# Shaping a nanobody against a bacterial CRM domain

An arginine near the target's C-terminus puts a long, positively charged side chain among the loops and helices of this binding site. The target is a bacterial CRM domain-containing protein, possibly just one domain of it, and the binder is a nanobody. Every structure and outcome here is a computer prediction, with no binding measured.

Target sequence: MLDSKSRSFLTGLASTIPAGIHLGKQGPTEALAVQLATLLERHELVKLKFVDFKDDKKTIAADLSVATASELVRVIGNMAIFYKKNPDPDKRTIRLP

Starting nanobody: EVQLVESGGGTVQPGGSLRLSCEVSGTIFSILEMGWDRQAPGKQRELVATIISNGDTYYADSVKGRFAISRDKDKNTVYLEMNNLKPEDTAVYYCDVLWLDLSGEMKYRSWGQGTQVTVSS

Structure prediction before any mutation:
């Protein structure tokens, strides 16, 4: 569980990165969850853009965080920010304050 | 490729001040975070201070109130002003940067070679 300081840090860090994954008309498919998990393994901090399903953003984002075993940092506008520390210390790029 | 050029380290007496700087150059889409780590002999590397792209700053408890981090966006340069230095601040200080490549998709962390800071009476 991320504390308030870590959430603020990750939100600020994510503010200037582009969305790495888009959720469109096909919705939160298993393939989308696998894609998100792969991006999290590489980058640890990933921003997903809702192109569709905008009335269900919070529910879908929560479900995706469970499916990927990641932390849902925040849902802001049409974006969801996800964080997952790489289990291999040598591959980590994000360091929480 | 990214290059980091560190300067400002040295030896000072307790209570003294130093200013570290690190200039980052290379083919970079954007810089997400710039900061300083340190490692004293026999200890683990620890985060000292960092500044992120929105301007927010974060400090280790041991340096809060004594150190100040700042960034010159025009030069991609980060500074660490270290005041009221103590013997326990003795360490190799490493500049580090988290950056995006030109595609905007790949994140990398790069470190400088380190600069020695020694605080001794």
């Amino acid at each position: 569980m991320l504390d308030s300081k870590s959430r603020s840090f990750l939100t600020g860090l994510a503010s200037t990165i582009p969305a790495g994954i888009h959720l469109g008309k096909q919705g939160p498919t298993e393939a989308l969850a696998v894609q998100l998990a792969t991006l999290l393994e590489r980058h640890e901090l990933v921003k997903l853009k809702f192109v569709d399903f905008k009335d269900d953003k919070k529910t879908i984002a929560a479900d995706l965080s469970v499916a990927t075993a990641s932390e849902l940092v925040r849902v802001i506008g049409n974006m969801a920010i996800f964080y997952k520390k790489n289990p291999d210390p040598d591959k980590r790029t994000i360091r929480l304050p | 490729e990214v290059q980091l050029v560190e300067s400002g380290g040295g030896t000072v007496q307790p209570g003294g001040s130093l200013r570290l700087s690190c200039e980052v150059s290379g083919t970079i889409f954007s810089i997400l975070e710039m900061g300083w780590d340190r490692q004293a002999p026999g200890k683990q590397r620890e985060l000292v201070a960092t500044i992120i792209s929105n301007g927010d700053t974060y400090y280790a408890d041991s340096v809060k109130g004594r150190f100040a981090i700042s960034r010159d966006k025009d030069k991609n340069t980060v500074y660490l002003e270290m005041n009221n230095l103590k013997p326990e601040d003795t360490a190799v200080y490493y500049c580090d940067v988290l950056w995006l490549d030109l595609s905007g998709e790949m994140k990398y962390r790069s470190w400088g070679q380190g600069t020695q800071v020694t605080v001794s009476s």

Numbering is sequential along each chain, rather than by an antibody scheme. All mutations are in the binder, and each candidate is compared with the template, the best design so far.

## Y58T

Q: Y58, in CDR2, packs against target K5, F9 and P97. Is predicted binding lower or higher after Y58T?

A: Far lower. No reliable complex emerges, probably because threonine is too short to span these residues as the ring does.

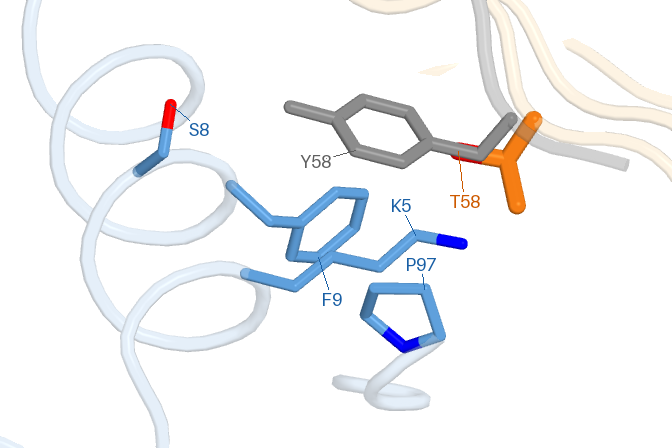
Y58T beside target K5, S8, F9 and P97, with the old side chain gray, the new one orange and target residues blue. Here and below, any dashes link polar atoms that lie close in one sampled model; only those that persist from model to model count as bonds in the text.

## Y58F+R109N

Q: R109, in CDR3, hydrogen-bonds to the target's T93 backbone and lies against target R95 despite their shared charge. How does predicted affinity change if it becomes asparagine while Y58 loses its hydroxyl?

A: It falls steeply, and the binder's placement is uncertain. Either mutation could be responsible.

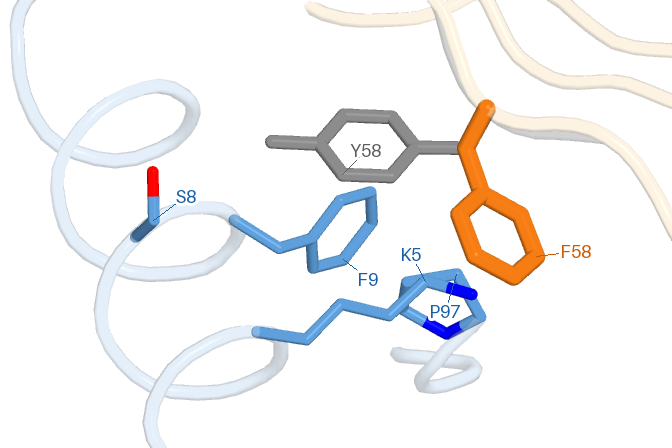
Y58F, overlaid on the earlier pose, with target K5, F9 and P97.

## E33Y+Y58N

Q: E33, in CDR1, grazes target F9 and L13, while Y58 covers F9 from CDR2. Would E33Y+Y58N be expected to beat the template?

A: Probably not; it falls far short, with no convincing pose. Losing the ring at 58 fits the Y58T result, though the bulky Y33 may contribute.

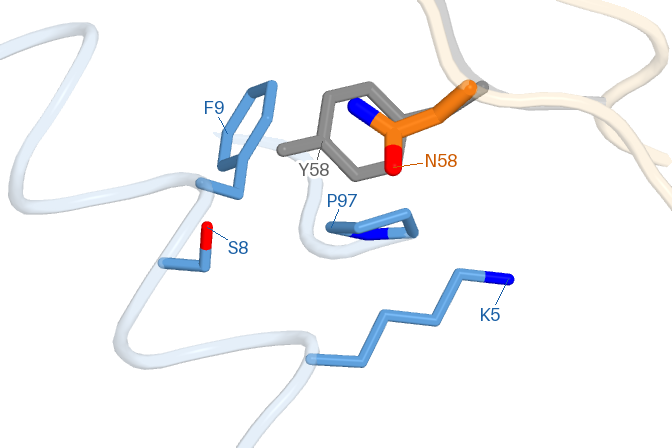
Y58N with target K5, F9 and P97.

## L98F

Q: L98, in CDR3, rests on target L13 and T93. Is predicted binding diminished by L98F?

A: Yes, severely, and the docking becomes unreliable. Phenylalanine is also hydrophobic, so its larger, rigid shape is the likelier problem.

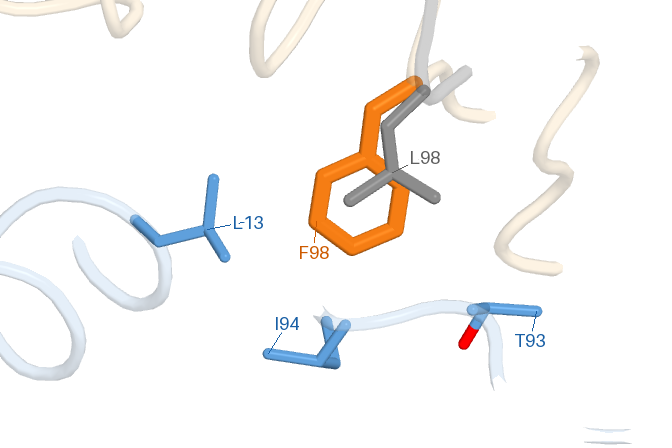
L98F, overlaid on the earlier pose, with target L13, T93 and I94.

## L32V

Q: L32, in CDR1, touches target I17. What happens to predicted binding with L32V?

A: It goes up, and this candidate becomes the template. V32 meets both L13 and I17 of the target. Binder E33 settles against L13 and Y58 hydrogen-bonds to target S8, although L98 leaves T93. The shorter side chain may let the hydrophobic surfaces sit closer.

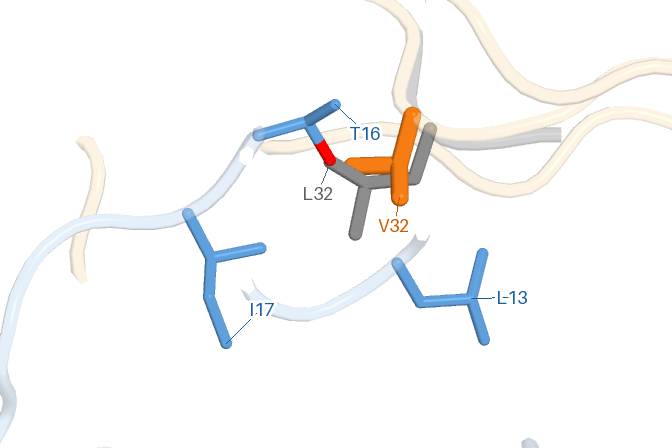
L32V with target L13, T16 and I17.

## D96A+M106R

Q: In CDR3, D96 forms a salt bridge with target R95, and M106 leans on target H43. Is predicted binding lower or higher after D96A+M106R?

A: Much lower, with no dependable pose. Removing a negative charge and adding a positive one could each hurt at a site bearing arginines.

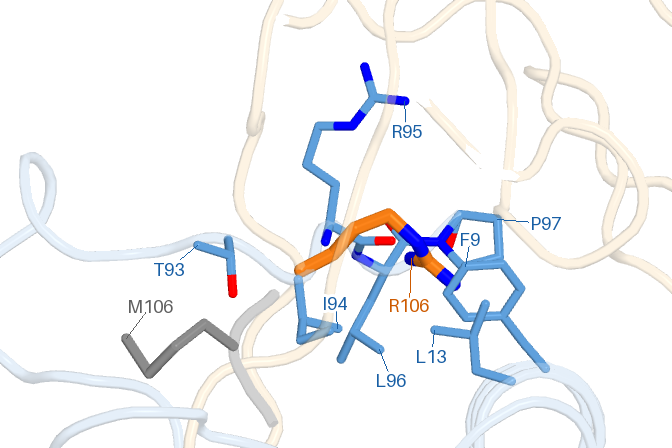
M106R, overlaid on the earlier pose, with target residues including F9, L13 and R95.

## E33Q+M106Q

Q: E33 now touches target F9 and L13 and pairs with R95, while M106 still contacts H43. How does predicted affinity respond to E33Q+M106Q?

A: It falls. Q33 keeps only F9, and Q106 just brushes H43. Binder L98 gains contact with L13, but V32 leaves I17, D96 loses its salt bridge and K107 loses a hydrogen bond to the target's L45 backbone. Lost charge and lost hydrophobic packing are both plausible causes.

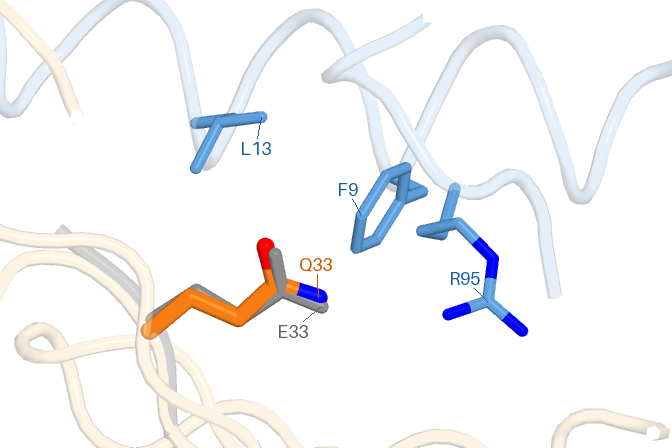
E33Q with target F9, L13 and R95.

## D96A

Q: D96 pairs with target R95. Would D96A alone be expected to beat the template?

A: Probably not; it does far worse and finds no settled position. This template seems to need the salt bridge, and D96A could by itself account for the D96A+M106R result.

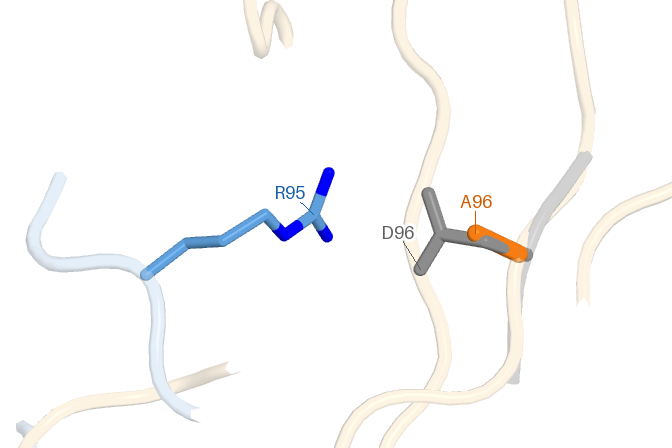
D96A, overlaid on the earlier pose, with target R95.

## F29S+K107L

Q: F29, in CDR1, makes no consistent target contact. K107, in CDR3, touches target H43 and hydrogen-bonds to the L45 backbone. Is predicted binding diminished by F29S+K107L?

A: No, it is enhanced, and both mutations enter the template. S29 also lacks steady contact, while L107 lightly touches target I17, H43, L45 and T93. Binder L98 gains packing on L13, and Y58 loses hydrogen bonds to target S8 and the F9 backbone. Leucine may suit this partly hydrophobic patch, but neither mutation can be credited separately.

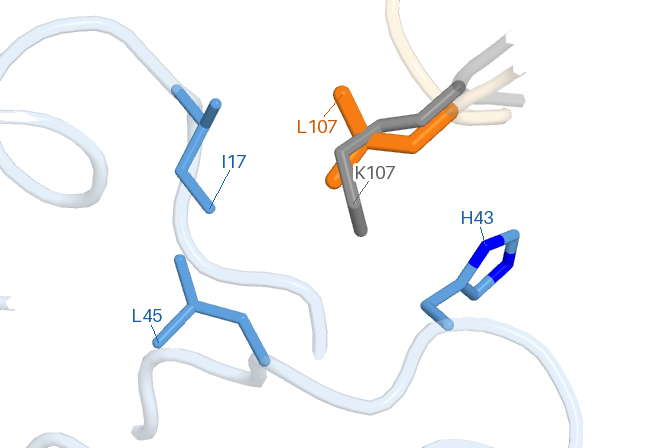
K107L with target I17, H43 and L45.

## G104N+R109N

Q: G104, in CDR3, skims target P18, and R109 holds the T93 backbone beside R95. What happens to predicted binding with G104N+R109N?

A: It goes down sharply. N104 makes no steady contact, and N109 merely touches T93. New contacts, from binder L47 to R95 and Y58 to S8, do not compensate. The lost backbone bond is a suspect, as is the loss of glycine's flexibility.

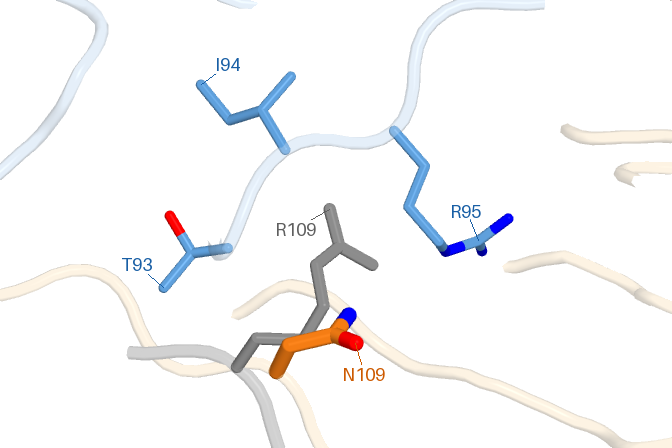
R109N with target T93, I94 and R95.

## R109L

Q: R109 both bonds to target T93 and packs along R95. Is predicted binding lower or higher after R109L?

A: Far lower, without a trustworthy complex. Leucine removes a like charge near R95 but cannot donate a side-chain hydrogen bond, which seems to matter more.

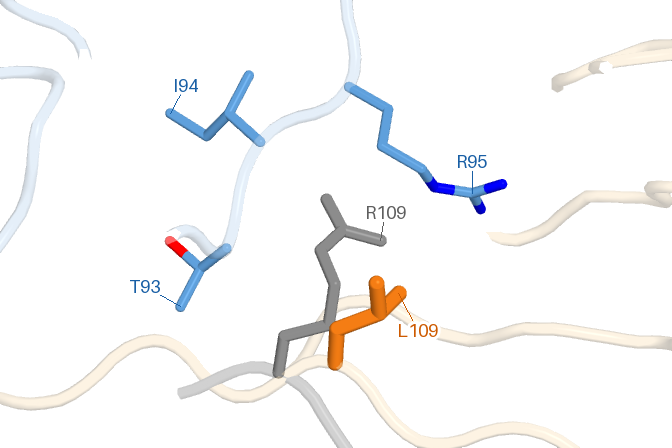
R109L with target T93, I94 and R95.

## W99Y

Q: W99, in CDR3, has no regular contact with the target. How does W99Y change predicted affinity?

A: It holds about steady, and the template keeps W99. Y99 is likewise out of contact, which probably explains the tolerance, though binder Y58 gains a hydrogen bond to the target's F9 backbone.

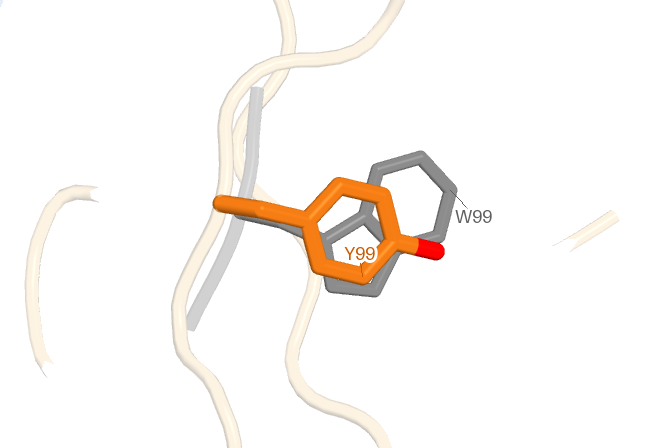
W99Y, with no target residue near enough to draw.

## D96A with S29 and L107 present

Q: D96 still forms its salt bridge with target R95. Would D96A be expected to beat the present template?

A: Most likely, yes, and it is carried forward. A96 packs against R95, which gains a salt bridge from binder E33, a backbone hydrogen bond from W36 and packing from L47. The small alanine may let R95 settle among other partners. The opposite result earlier suggests that this depends on F29S+K107L, though the contacts do not show why.

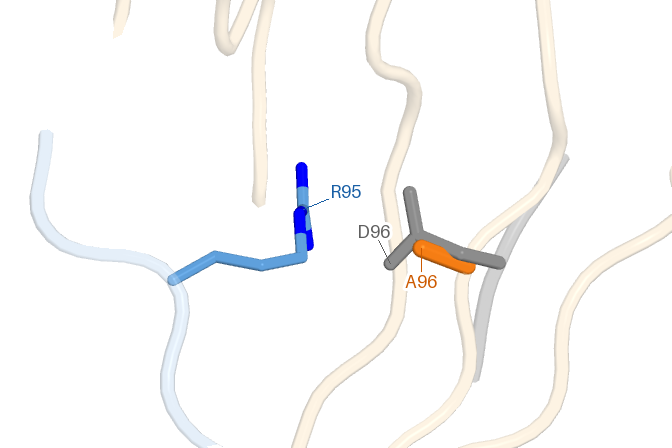
D96A with target R95.

## R109Q

Q: R109 now packs against target T93 and R95 while keeping its backbone bond. Is predicted binding diminished by R109Q?

A: Yes. Q109 retains the packing but not the bond, perhaps for lack of reach. Binder W36 and T50 also lose hydrogen bonds to R95, and L100 leaves target P18.

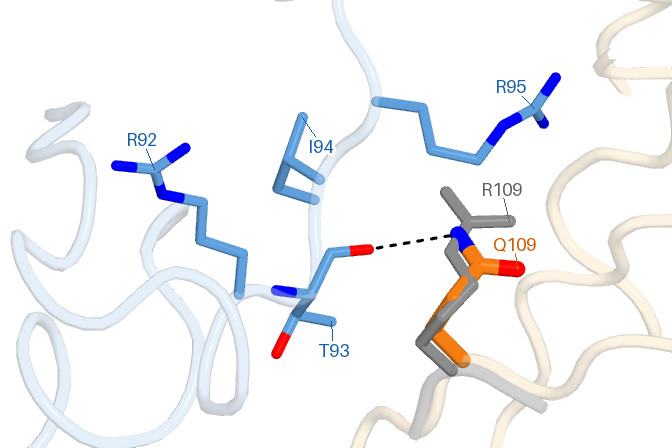
R109Q with target R92, T93 and R95.

## Y58M

Q: Y58 still spans target K5, F9 and P97. What happens to predicted binding with Y58M?

A: It drops a long way. M58 keeps F9 and P97 but misses K5. Binder L47 and A49 gain contacts with target L96 and R95 respectively, while L98 leaves L13, and L107 and Y108 lose contacts with target R42. A flexible chain apparently cannot replace the broad ring.

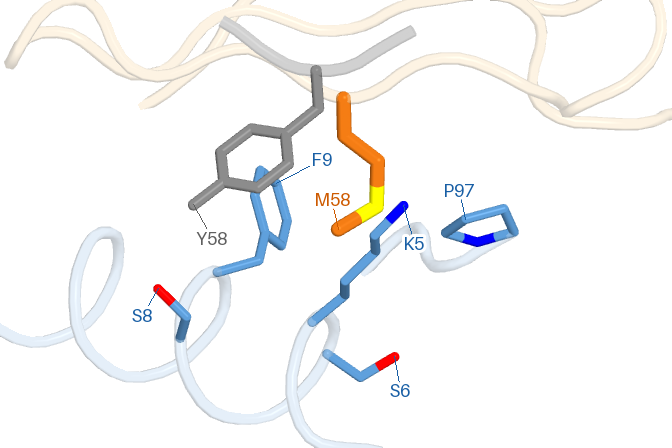
Y58M with target K5, F9 and P97.

## E33G+G104R

Q: E33 contacts target F9, L13 and R95, and G104 sits at the edge of P18. Is predicted binding lower or higher after E33G+G104R?

A: Much lower, and the pose is undetermined. Glycine removes the salt bridge and packing at 33, while arginine may strain the loop at 104; their effects cannot be separated.

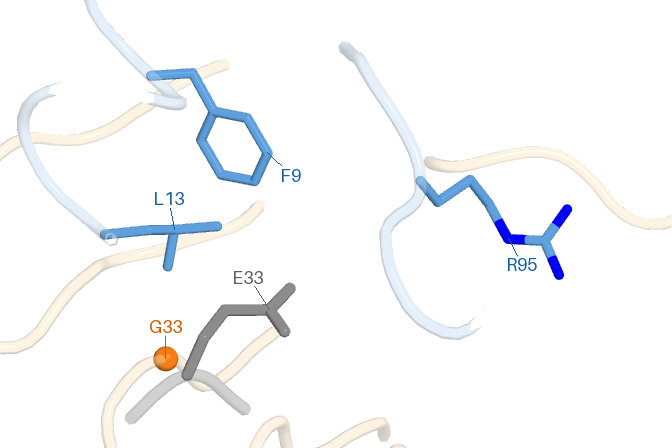
E33G with target F9, L13 and R95.

## Y108E

Q: Y108, in CDR3, lies against target R42. How does Y108E change predicted affinity?

A: It falls heavily, leaving no credible complex. Although glutamate offers an opposite charge, R42 seems better served by an aromatic face.

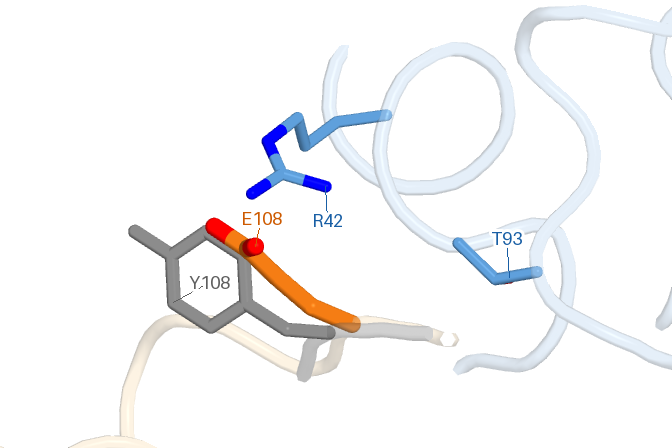
Y108E, overlaid on the earlier pose, with target R42 and T93.

## R109Y

Q: R109 links the target's T93 backbone and R95. Would R109Y be expected to beat the template?

A: Probably not; it falls far short and cannot be placed with confidence. Like leucine and glutamine, tyrosine appears unable to match arginine's combination of reach and hydrogen bonding.

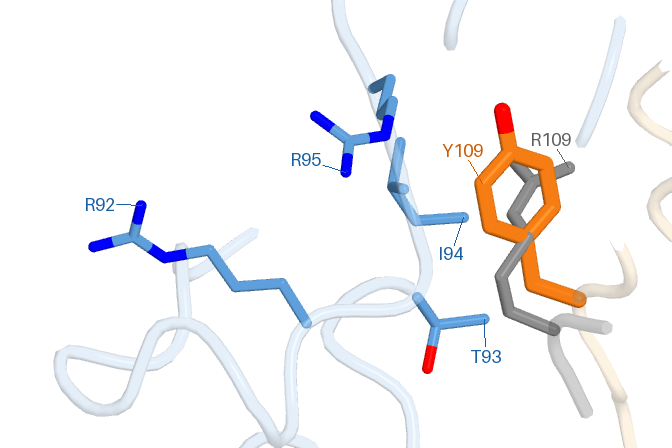
R109Y with target R92, T93 and R95.

## What this target wants

The best design carries F29S+L32V+D96A+K107L. It is predicted to bind far better than the start, with a confidently modelled interface.

Final nanobody: EVQLVESGGGTVQPGGSLRLSCEVSGTISSIVEMGWDRQAPGKQRELVATIISNGDTYYADSVKGRFAISRDKDKNTVYLEMNNLKPEDTAVYYCAVLWLDLSGEMLYRSWGQGTQVTVSS

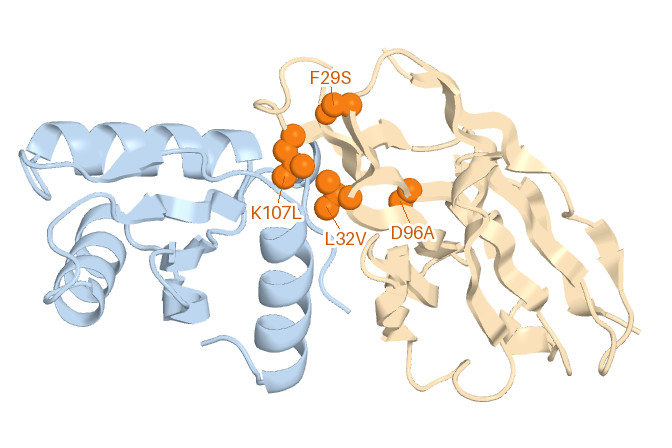
The final complex, with the target pale blue, the binder pale orange and the mutated side chains as orange spheres.

The predictions favor surrounding target R95 with the binder's acidic E33 and D37, hydrogen bonds from T50 and the W36 backbone, and packing from L47, A96 and W111. Alanine at 96 is favored only with S29 and L107 present. Arginine is preferred at 109, where it reaches the target's T93 backbone despite the neighboring positive charge.

Target F9, L13 and I17 favor modestly sized hydrophobic partners: binder V32, I52, L98 and L100. Tyrosine is preferred at 58, across target K5, F9 and P97, and at 108, against target R42. Binder M106 and the L107 backbone also engage R42 and H43.

The predictions argue against replacing Y58 or R109, putting a ring at 98 or an acid at 108, and assuming that a mutation behaves the same way in every template.